Biochemist: The target is ferredoxin, with this sequence: MTVQHEAETVGESHDLLEVWIDQDLCTGDGICAQYAPEVFELDIDGLAYVKGGDDELLQAPGATTPVPLPLLRDVTDSAKECPGDCIHVRRVSDKVEVYGPDAE

The starting antibody Fv is: VH: EVQLVESGGGLVQPGGSLRLSCAASGFTFSDDYMSWVRQAPGKGLEWVSLIGDGGDDTYYADSVKGRFTISRDNSKNTLYLQMNSLRAEDTAVYYCARSPVSYKTGAFDVWGQGTLVTVSS VL: DIQMTQSPSSLSASVGDRVTITCQASQDVKKFLNWYQQKPGKAPKLLIYDGTKLHTGVPSRFSGSGSGTDFTFTISSLQPEDIATYYCQQVITLPFTFGQGTKVEIK

This is the structural model for those sequences.
Amino acid sequence: MTVQHEAETVGESHDLLEVWIDQDLCTGDGICAQYAPEVFELDIDGLAYVKGGDDELLQAPGATTPVPLPLLRDVTDSAKECPGDCIHVRRVSDKVEVYGPDAE
Amino acid sequence: EVQLVESGGGLVQPGGSLRLSCAASGFTFSDDYMSWVRQAPGKGLEWVSLIGDGGDDTYYADSVKGRFTISRDNSKNTLYLQMNSLRAEDTAVYYCARSPVSYKTGAFDVWGQGTLVTVSS
Amino acid sequence: DIQMTQSPSSLSASVGDRVTITCQASQDVKKFLNWYQQKPGKAPKLLIYDGTKLHTGVPSRFSGSGSGTDFTFTISSLQPEDIATYYCQQVITLPFTFGQGTKVEIK
């Protein structure tokens, strides 16, 4: 929705976000790693995982990594294009999903 | 030549308001995130606010939330910072800075020269 | 907030010396750490982004290393024009935070 010119482009304030992948639903097509290779990577099992420090793959179920703010668009695009609808982005503070299959 | 030029700084009393502008040239302004960073005299750098390339997403340091508003007019290649309810601790040089989408790292690769805001009786 | 602590706060070295500055984050910032140079009365200038990558036009005597919480910035052979204050900055999460700065002087 476009707001008229009054306060000119005053956007919504955002909290710290984190992202995780539901491997049970991951199709393994690699689109997320193409969109955001700094955040996601396919392992040799053909499934996508989030990256921790030093590009370490975080393979524990439900593992999260912080979304670097400059990459928010790349991460949300990967969630939109994910064929399995398996990418979840939520606020760290209250765990409310803001992008992904469980978002409102 | 990529360039950012701040203006609008000056002397203002506590509780007052001031609007800073940052004129951008030499690049596609609407492609990039923009930020305000301030530096109190003799002190280090403090991030103040960030705005996404379309202006829909804004972010603020806790010290300025509710008092400052970042905005942009992409048709005029201009970034703004509306500062209300100013306090002495807001006294600083205010820089605008570019965070290019292509870096995807939040690095500020172009800075303006800064504009001084002094909040004093 | 993620606190960034630089060491040392200041240093003096001779032209040609190897200079090392450290930056420690209070939480894991992965590689999302930048280094800036600021000369008196001037705006900061980006040197290193993404932990280790040289910004365009930056001399190769500048380098960055590390990830996670411990980062190092190195000037391999200090030059007279390198007199400045150097800042690290994390950009993994808001608020983006800078280290307190390291002032580098020539003996």

Structural biologist: Every complex here is a model, so the structures and binding outcomes are predicted rather than measured.

Biochemist: Numbering each chain sequentially, how does heavy-chain D53L+G54R in CDR-H2 fare?

Structural biologist: It is a predicted loss. Asp53 forms a salt bridge with target Arg73, while Gly54 only grazes target Thr9. The candidate has no reliable pose, but removing an acid and adding a positive charge near Arg73 plausibly hurts.

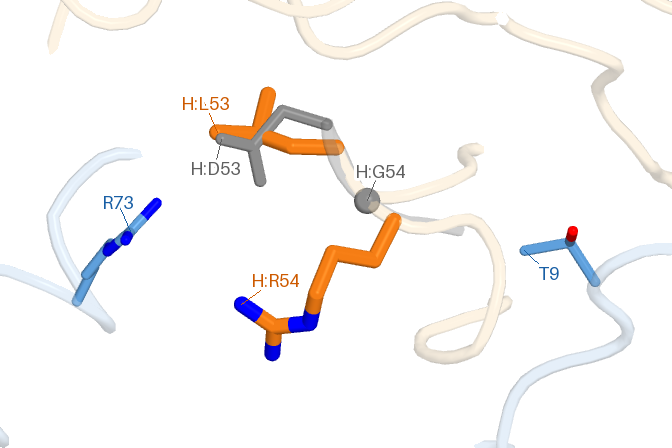
Heavy-chain D53L+G54R overlaid on the reference pose near target Thr9 and Arg73, with old side chains gray, new ones orange and target residues blue. Only one of the repeated predictions is pictured each time, with dashes for its possible hydrogen bonds; the text follows the consensus of the predictions, so the two can differ.

Biochemist: What about heavy-chain I51V+T105V, in CDR-H2 and CDR-H3?

Structural biologist: Another predicted loss. Ile51 brushes target Thr9, and Thr105 brushes target Pro70. Such faint contacts don't explain the result, and the candidate's placement is uncertain.

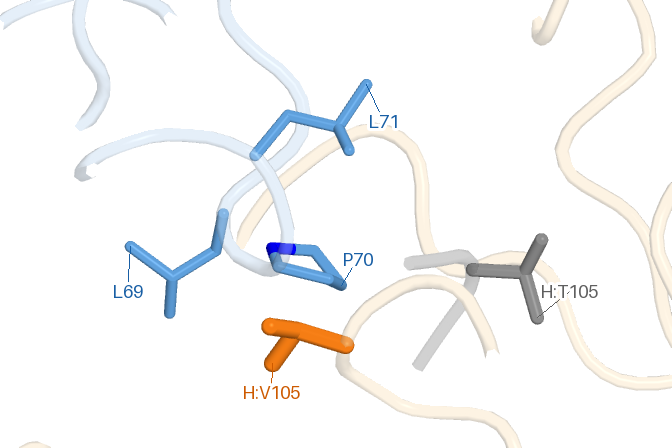
Heavy-chain T105V overlaid on the reference pose beside target Leu69, Pro70 and Leu71.

Biochemist: And heavy-chain D56R with light-chain F96W, in CDR-L3?

Structural biologist: The prediction is a loss. Asp56 makes a backbone hydrogen bond with target Glu12, and Phe96 rests against target Leu69. Charge reversal or the bigger ring could disturb these, but no dependable pose emerges.

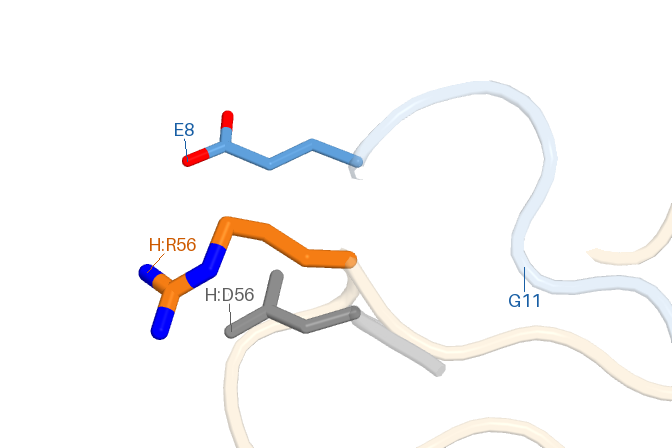
Heavy-chain D56R with target Glu8 and Gly11.

Biochemist: How does heavy-chain D53N with light-chain I92N do?

Structural biologist: It gives a large predicted loss, again without a trustworthy pose. Asn53 lacks the charge that pairs with target Arg73, and Asn92 puts a polar group where isoleucine lies against target Pro68. Either could be costly.

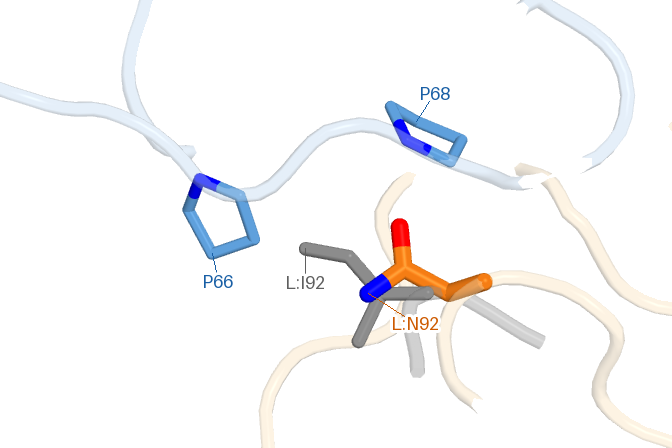
Light-chain I92N with target Pro66 and Pro68.

Biochemist: What happens with heavy-chain G55K+D56L+K104R?

Structural biologist: A loss is predicted. Gly55 and Asp56 bond to the backbone of target Gly11 and Glu12, while Lys104 in CDR-H3 touches target Leu71 and pairs with Asp74. Arginine keeps that charge, so I suspect the bulkier CDR-H2, though the pose is too uncertain to tell.

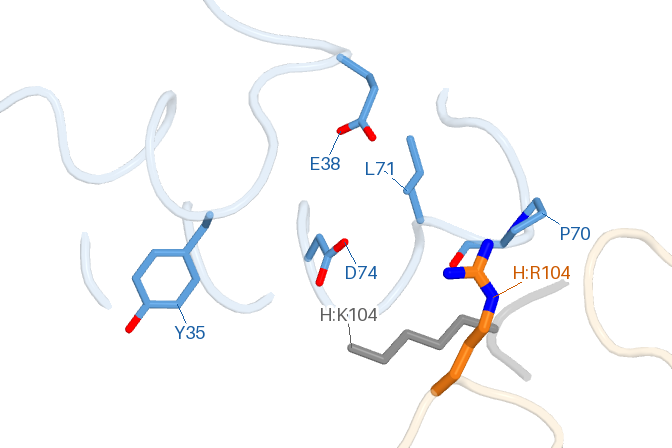
Heavy-chain K104R with target Glu38, Leu71 and Asp74.

Biochemist: And heavy-chain D32N in CDR-H1 with light-chain V91T in CDR-L3?

Structural biologist: That is a predicted gain, and it becomes the reference. Neither Asp32 nor Asn32 steadily touches the target. Val91 skims target Leu69 and Pro70, and Thr91 only Pro70. The contacts offer no explanation, although shedding a negative charge might suit this acidic target.

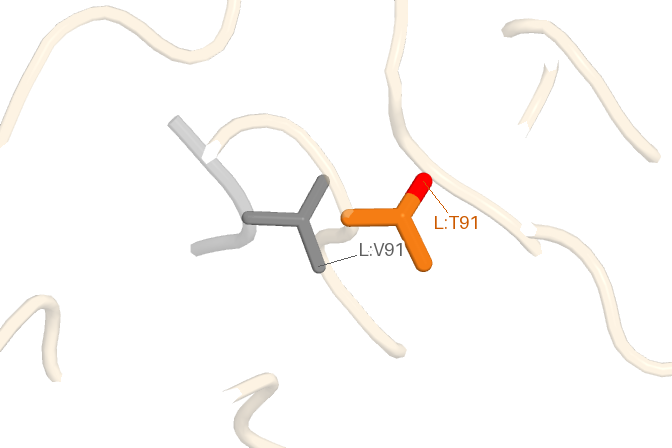
Light-chain V91T, with no target residue close enough to draw.

Biochemist: What do heavy-chain T105S and light-chain F32Y, in CDR-L1, bring?

Structural biologist: A predicted loss. Ser105 still grazes target Pro70. Tyr32 keeps the ring's contacts with target Pro68, Pro70 and Leu71 and adds a hydrogen bond to Glu38. But the pose shifts: light-chain Lys30 loses its bond to target Gly52, and light-chain Lys31 its packing on target Glu38. The new bond may cost more than it supplies.

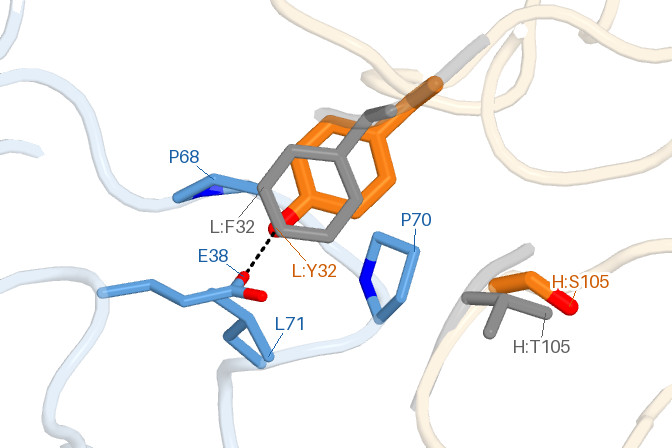
Light-chain F32Y and heavy-chain T105S with target Glu38, Pro68, Pro70 and Leu71.

Biochemist: How about light-chain L94V, in CDR-L3?

Structural biologist: This swap yields a large predicted gain and is carried forward. Leu94 presses against target Leu69, whereas valine only brushes Leu16 and Leu69. Heavy-chain Gly66 gains a backbone hydrogen bond with target Gly11, although heavy-chain Lys104 leaves target Leu71. I infer that the shorter side chain lets the surfaces settle together better.

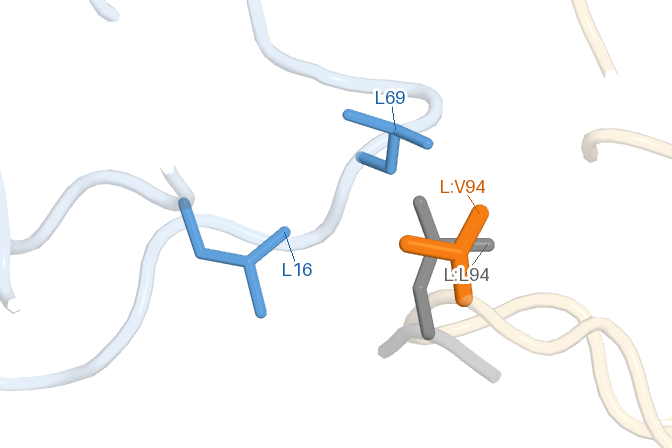
Light-chain L94V with target Leu16 and Leu69.

Biochemist: And heavy-chain D57T with light-chain K30R?

Structural biologist: The prediction is essentially unchanged, so the reference stays. Thr57 lies against target His14 as aspartate does. Arg30 trades lysine's hydrogen bond to the backbone of target Gly52 for bonds to the backbone of Glu38 and Lys51, apparently an even exchange.

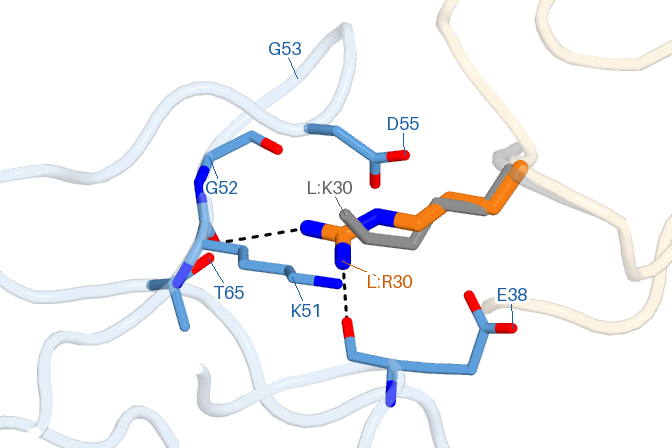
Light-chain K30R with target Glu38, Lys51, Gly52 and Thr65.

Biochemist: What comes of heavy-chain Y59M with light-chain F32I?

Structural biologist: A large predicted loss. Met59 keeps tyrosine's contacts with target His14 and Leu69, but Ile32 holds only target Pro68, giving up Pro70 and Leu71. The pose shifts, pulling heavy-chain Thr58 from its backbone bond with target His14 and heavy-chain Tyr60 from target Gly11 and Glu12. One or both rings may brace the interface.

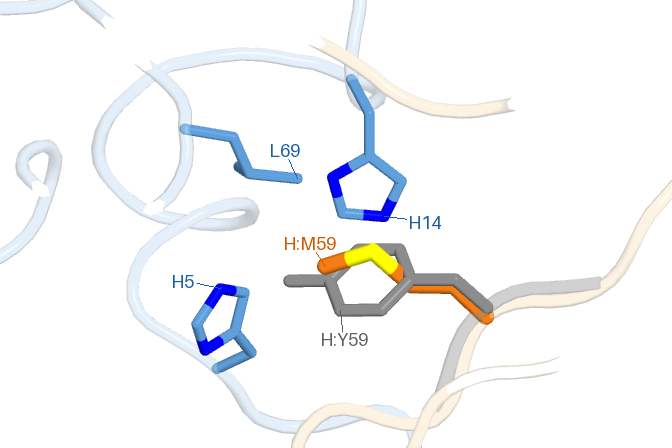
Heavy-chain Y59M with target His5, His14 and Leu69, the old binder overlaid on the new pose.

Biochemist: And heavy-chain Y59R with light-chain I92V+F96Y?

Structural biologist: Here too the predicted loss is large. Arg59 forms a salt bridge with target Glu8 but leaves His14. Val92 meets target Leu16 and Pro66, losing isoleucine's contact with Pro68 and backbone bond with Leu69. Tyr96 only skims target Leu69 and Pro70. The pose moves and the same heavy-chain Thr58 and Tyr60 contacts go, which the salt bridge seemingly cannot offset.

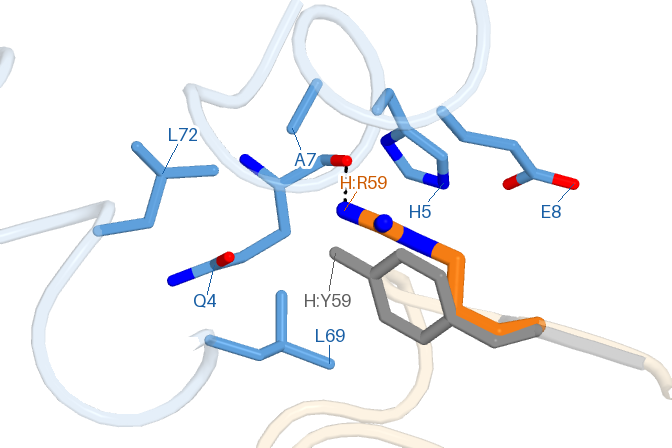
Heavy-chain Y59R with target Glu8, Leu69 and Leu72, the old binder overlaid on the new pose.

Biochemist: Where does heavy-chain G52L+D57T with light-chain K31R land?

Structural biologist: It earns a predicted gain and becomes the reference. Leu52 brushes target Leu72, where glycine has no steady contact. Thr57 stays on target His14, and Arg31 keeps the salt bridge with target Glu38. Heavy-chain Tyr33 now hydrogen-bonds to target Leu69's backbone, heavy-chain Thr58 adds a bond to target His14, and heavy-chain Tyr59 reaches target Leu16. The fit seems closer, but no single swap can take the credit.

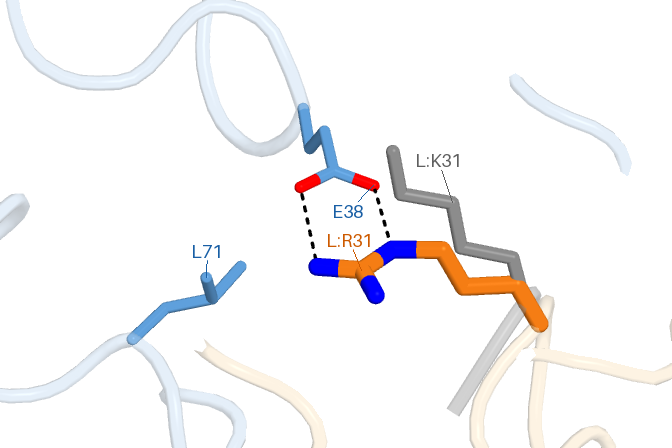
Light-chain K31R with target Glu38 and Leu71.

Biochemist: What about heavy-chain Y33W, in CDR-H1, with light-chain K30R?

Structural biologist: The pair is a predicted gain, and both are kept. Trp33 exchanges tyrosine's hydrogen bond for packing against target Leu69 and Pro70, a nonpolar patch suited to a broad ring. Arg30 again leaves target Gly52 for the backbone of Glu38 and Lys51, and also bonds to Thr65. Its earlier neutral pairing hints that tryptophan matters, without isolating it.

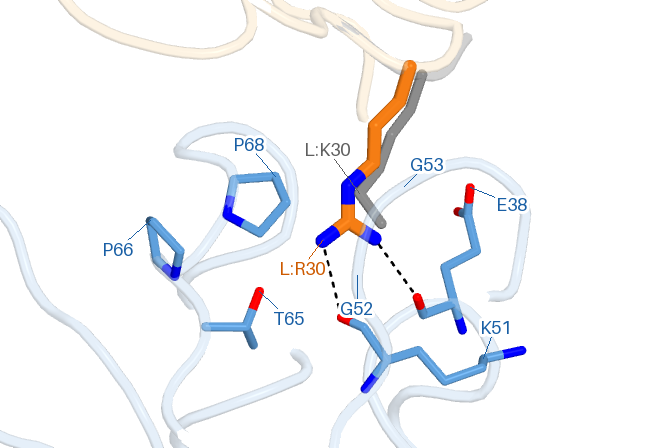
Light-chain K30R with target Glu38, Lys51, Gly52 and Thr65.

Biochemist: And light-chain D28L, in CDR-L1?

Structural biologist: No real change is predicted, and Asp28 stays. Leucine removes a negative charge near target Asp54 and rests against Gly53, so that repulsion probably costs little.

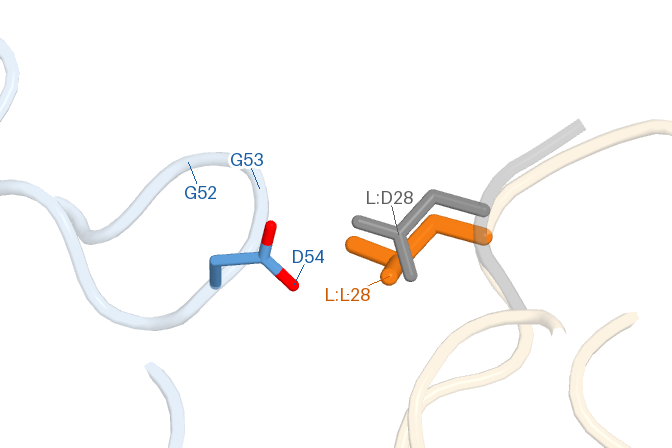
Light-chain D28L with target Gly52, Gly53 and Asp54.

Biochemist: How does heavy-chain D56T+Y59F compare?

Structural biologist: It comes out as a predicted loss. Thr56 drops the hydrogen bond that Asp56's backbone now makes to target His14. Phe59 keeps target His14 and Leu69 but loses Ser13 and Leu16. Heavy-chain Tyr60 and Gly66 also release target Gly11. Tyrosine's hydroxyl or the aspartate may help seat this stretch.

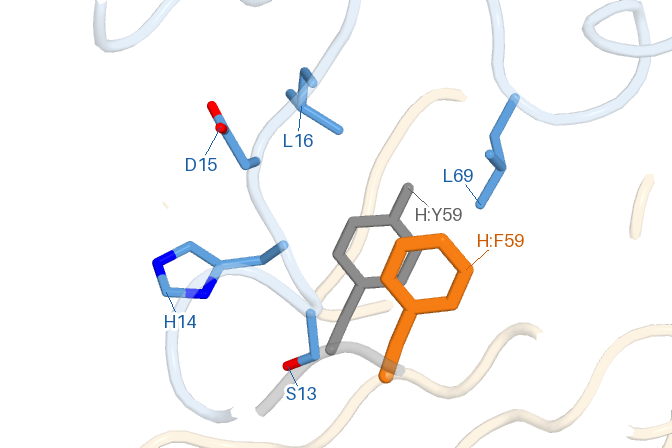
Heavy-chain Y59F with target Ser13, His14, Leu16 and Leu69.

Biochemist: And heavy-chain T57P with light-chain T91G+F96A?

Structural biologist: The prediction is about level, leaving the reference in place. Pro57 still touches target His14, and Gly91 still grazes target Pro70. Ala96 loses target Leu69, but light-chain Val94 picks it up, perhaps compensating. Heavy-chain Asp56 and Thr58 each lose a bond to target His14, while heavy-chain Lys104 regains target Leu71.

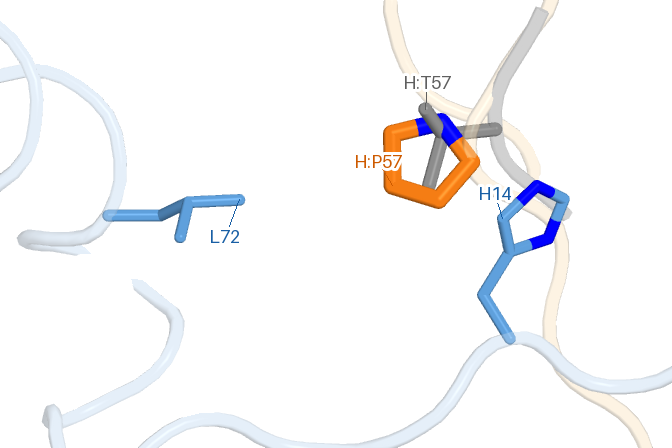
Heavy-chain T57P with target His14 and Leu72.

Biochemist: Which design is best overall?

Structural biologist: The one carrying heavy-chain D32N+Y33W+G52L+D57T and light-chain K30R+K31R+V91T+L94V, a large predicted gain over the start with a confidently modelled interface. Its sequence is: VH: EVQLVESGGGLVQPGGSLRLSCAASGFTFSDNWMSWVRQAPGKGLEWVSLILDGGDTTYYADSVKGRFTISRDNSKNTLYLQMNSLRAEDTAVYYCARSPVSYKTGAFDVWGQGTLVTVSS VL: DIQMTQSPSSLSASVGDRVTITCQASQDVRRFLNWYQQKPGKAPKLLIYDGTKLHTGVPSRFSGSGSGTDFTFTISSLQPEDIATYYCQQTITVPFTFGQGTKVEIK

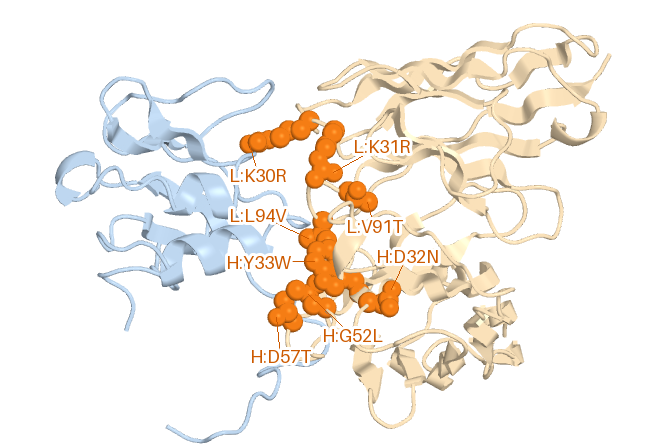
The whole final complex, with the target pale blue, the binder pale orange and side chains that differ from the start as orange spheres.

Biochemist: So what does this target want from a binder?

Structural biologist: The predictions favor nonpolar cover for the target's Pro68 to Leu71 loop, from heavy-chain Trp33 and light-chain Phe32 and Ile92. Light-chain position 94 does better with compact valine than with leucine, the only gain traced to one swap. Heavy-chain Tyr59 spans target His14, Leu16 and Leu69, while heavy-chain Asp56, Thr58, Tyr60 and Gly66 hydrogen-bond along target Gly11 to His14.

Around that core, the predictions favor complementary charges: heavy-chain Asp53 for target Arg73, heavy-chain Lys104 for target Asp74 and light-chain Arg31 for target Glu38, with light-chain Arg30 bonding to nearby target backbone. Heavy-chain position 57 and light-chain position 28 look tolerant.

They argue against replacing heavy-chain Asp53, Asp56 or Tyr59 or light-chain Phe32 or Ile92, and against enlarging light-chain Phe96, though all that evidence comes from combined swaps. Above all, they disfavor buying a new hydrogen bond or salt bridge at the price of shifting the pose and losing established contacts.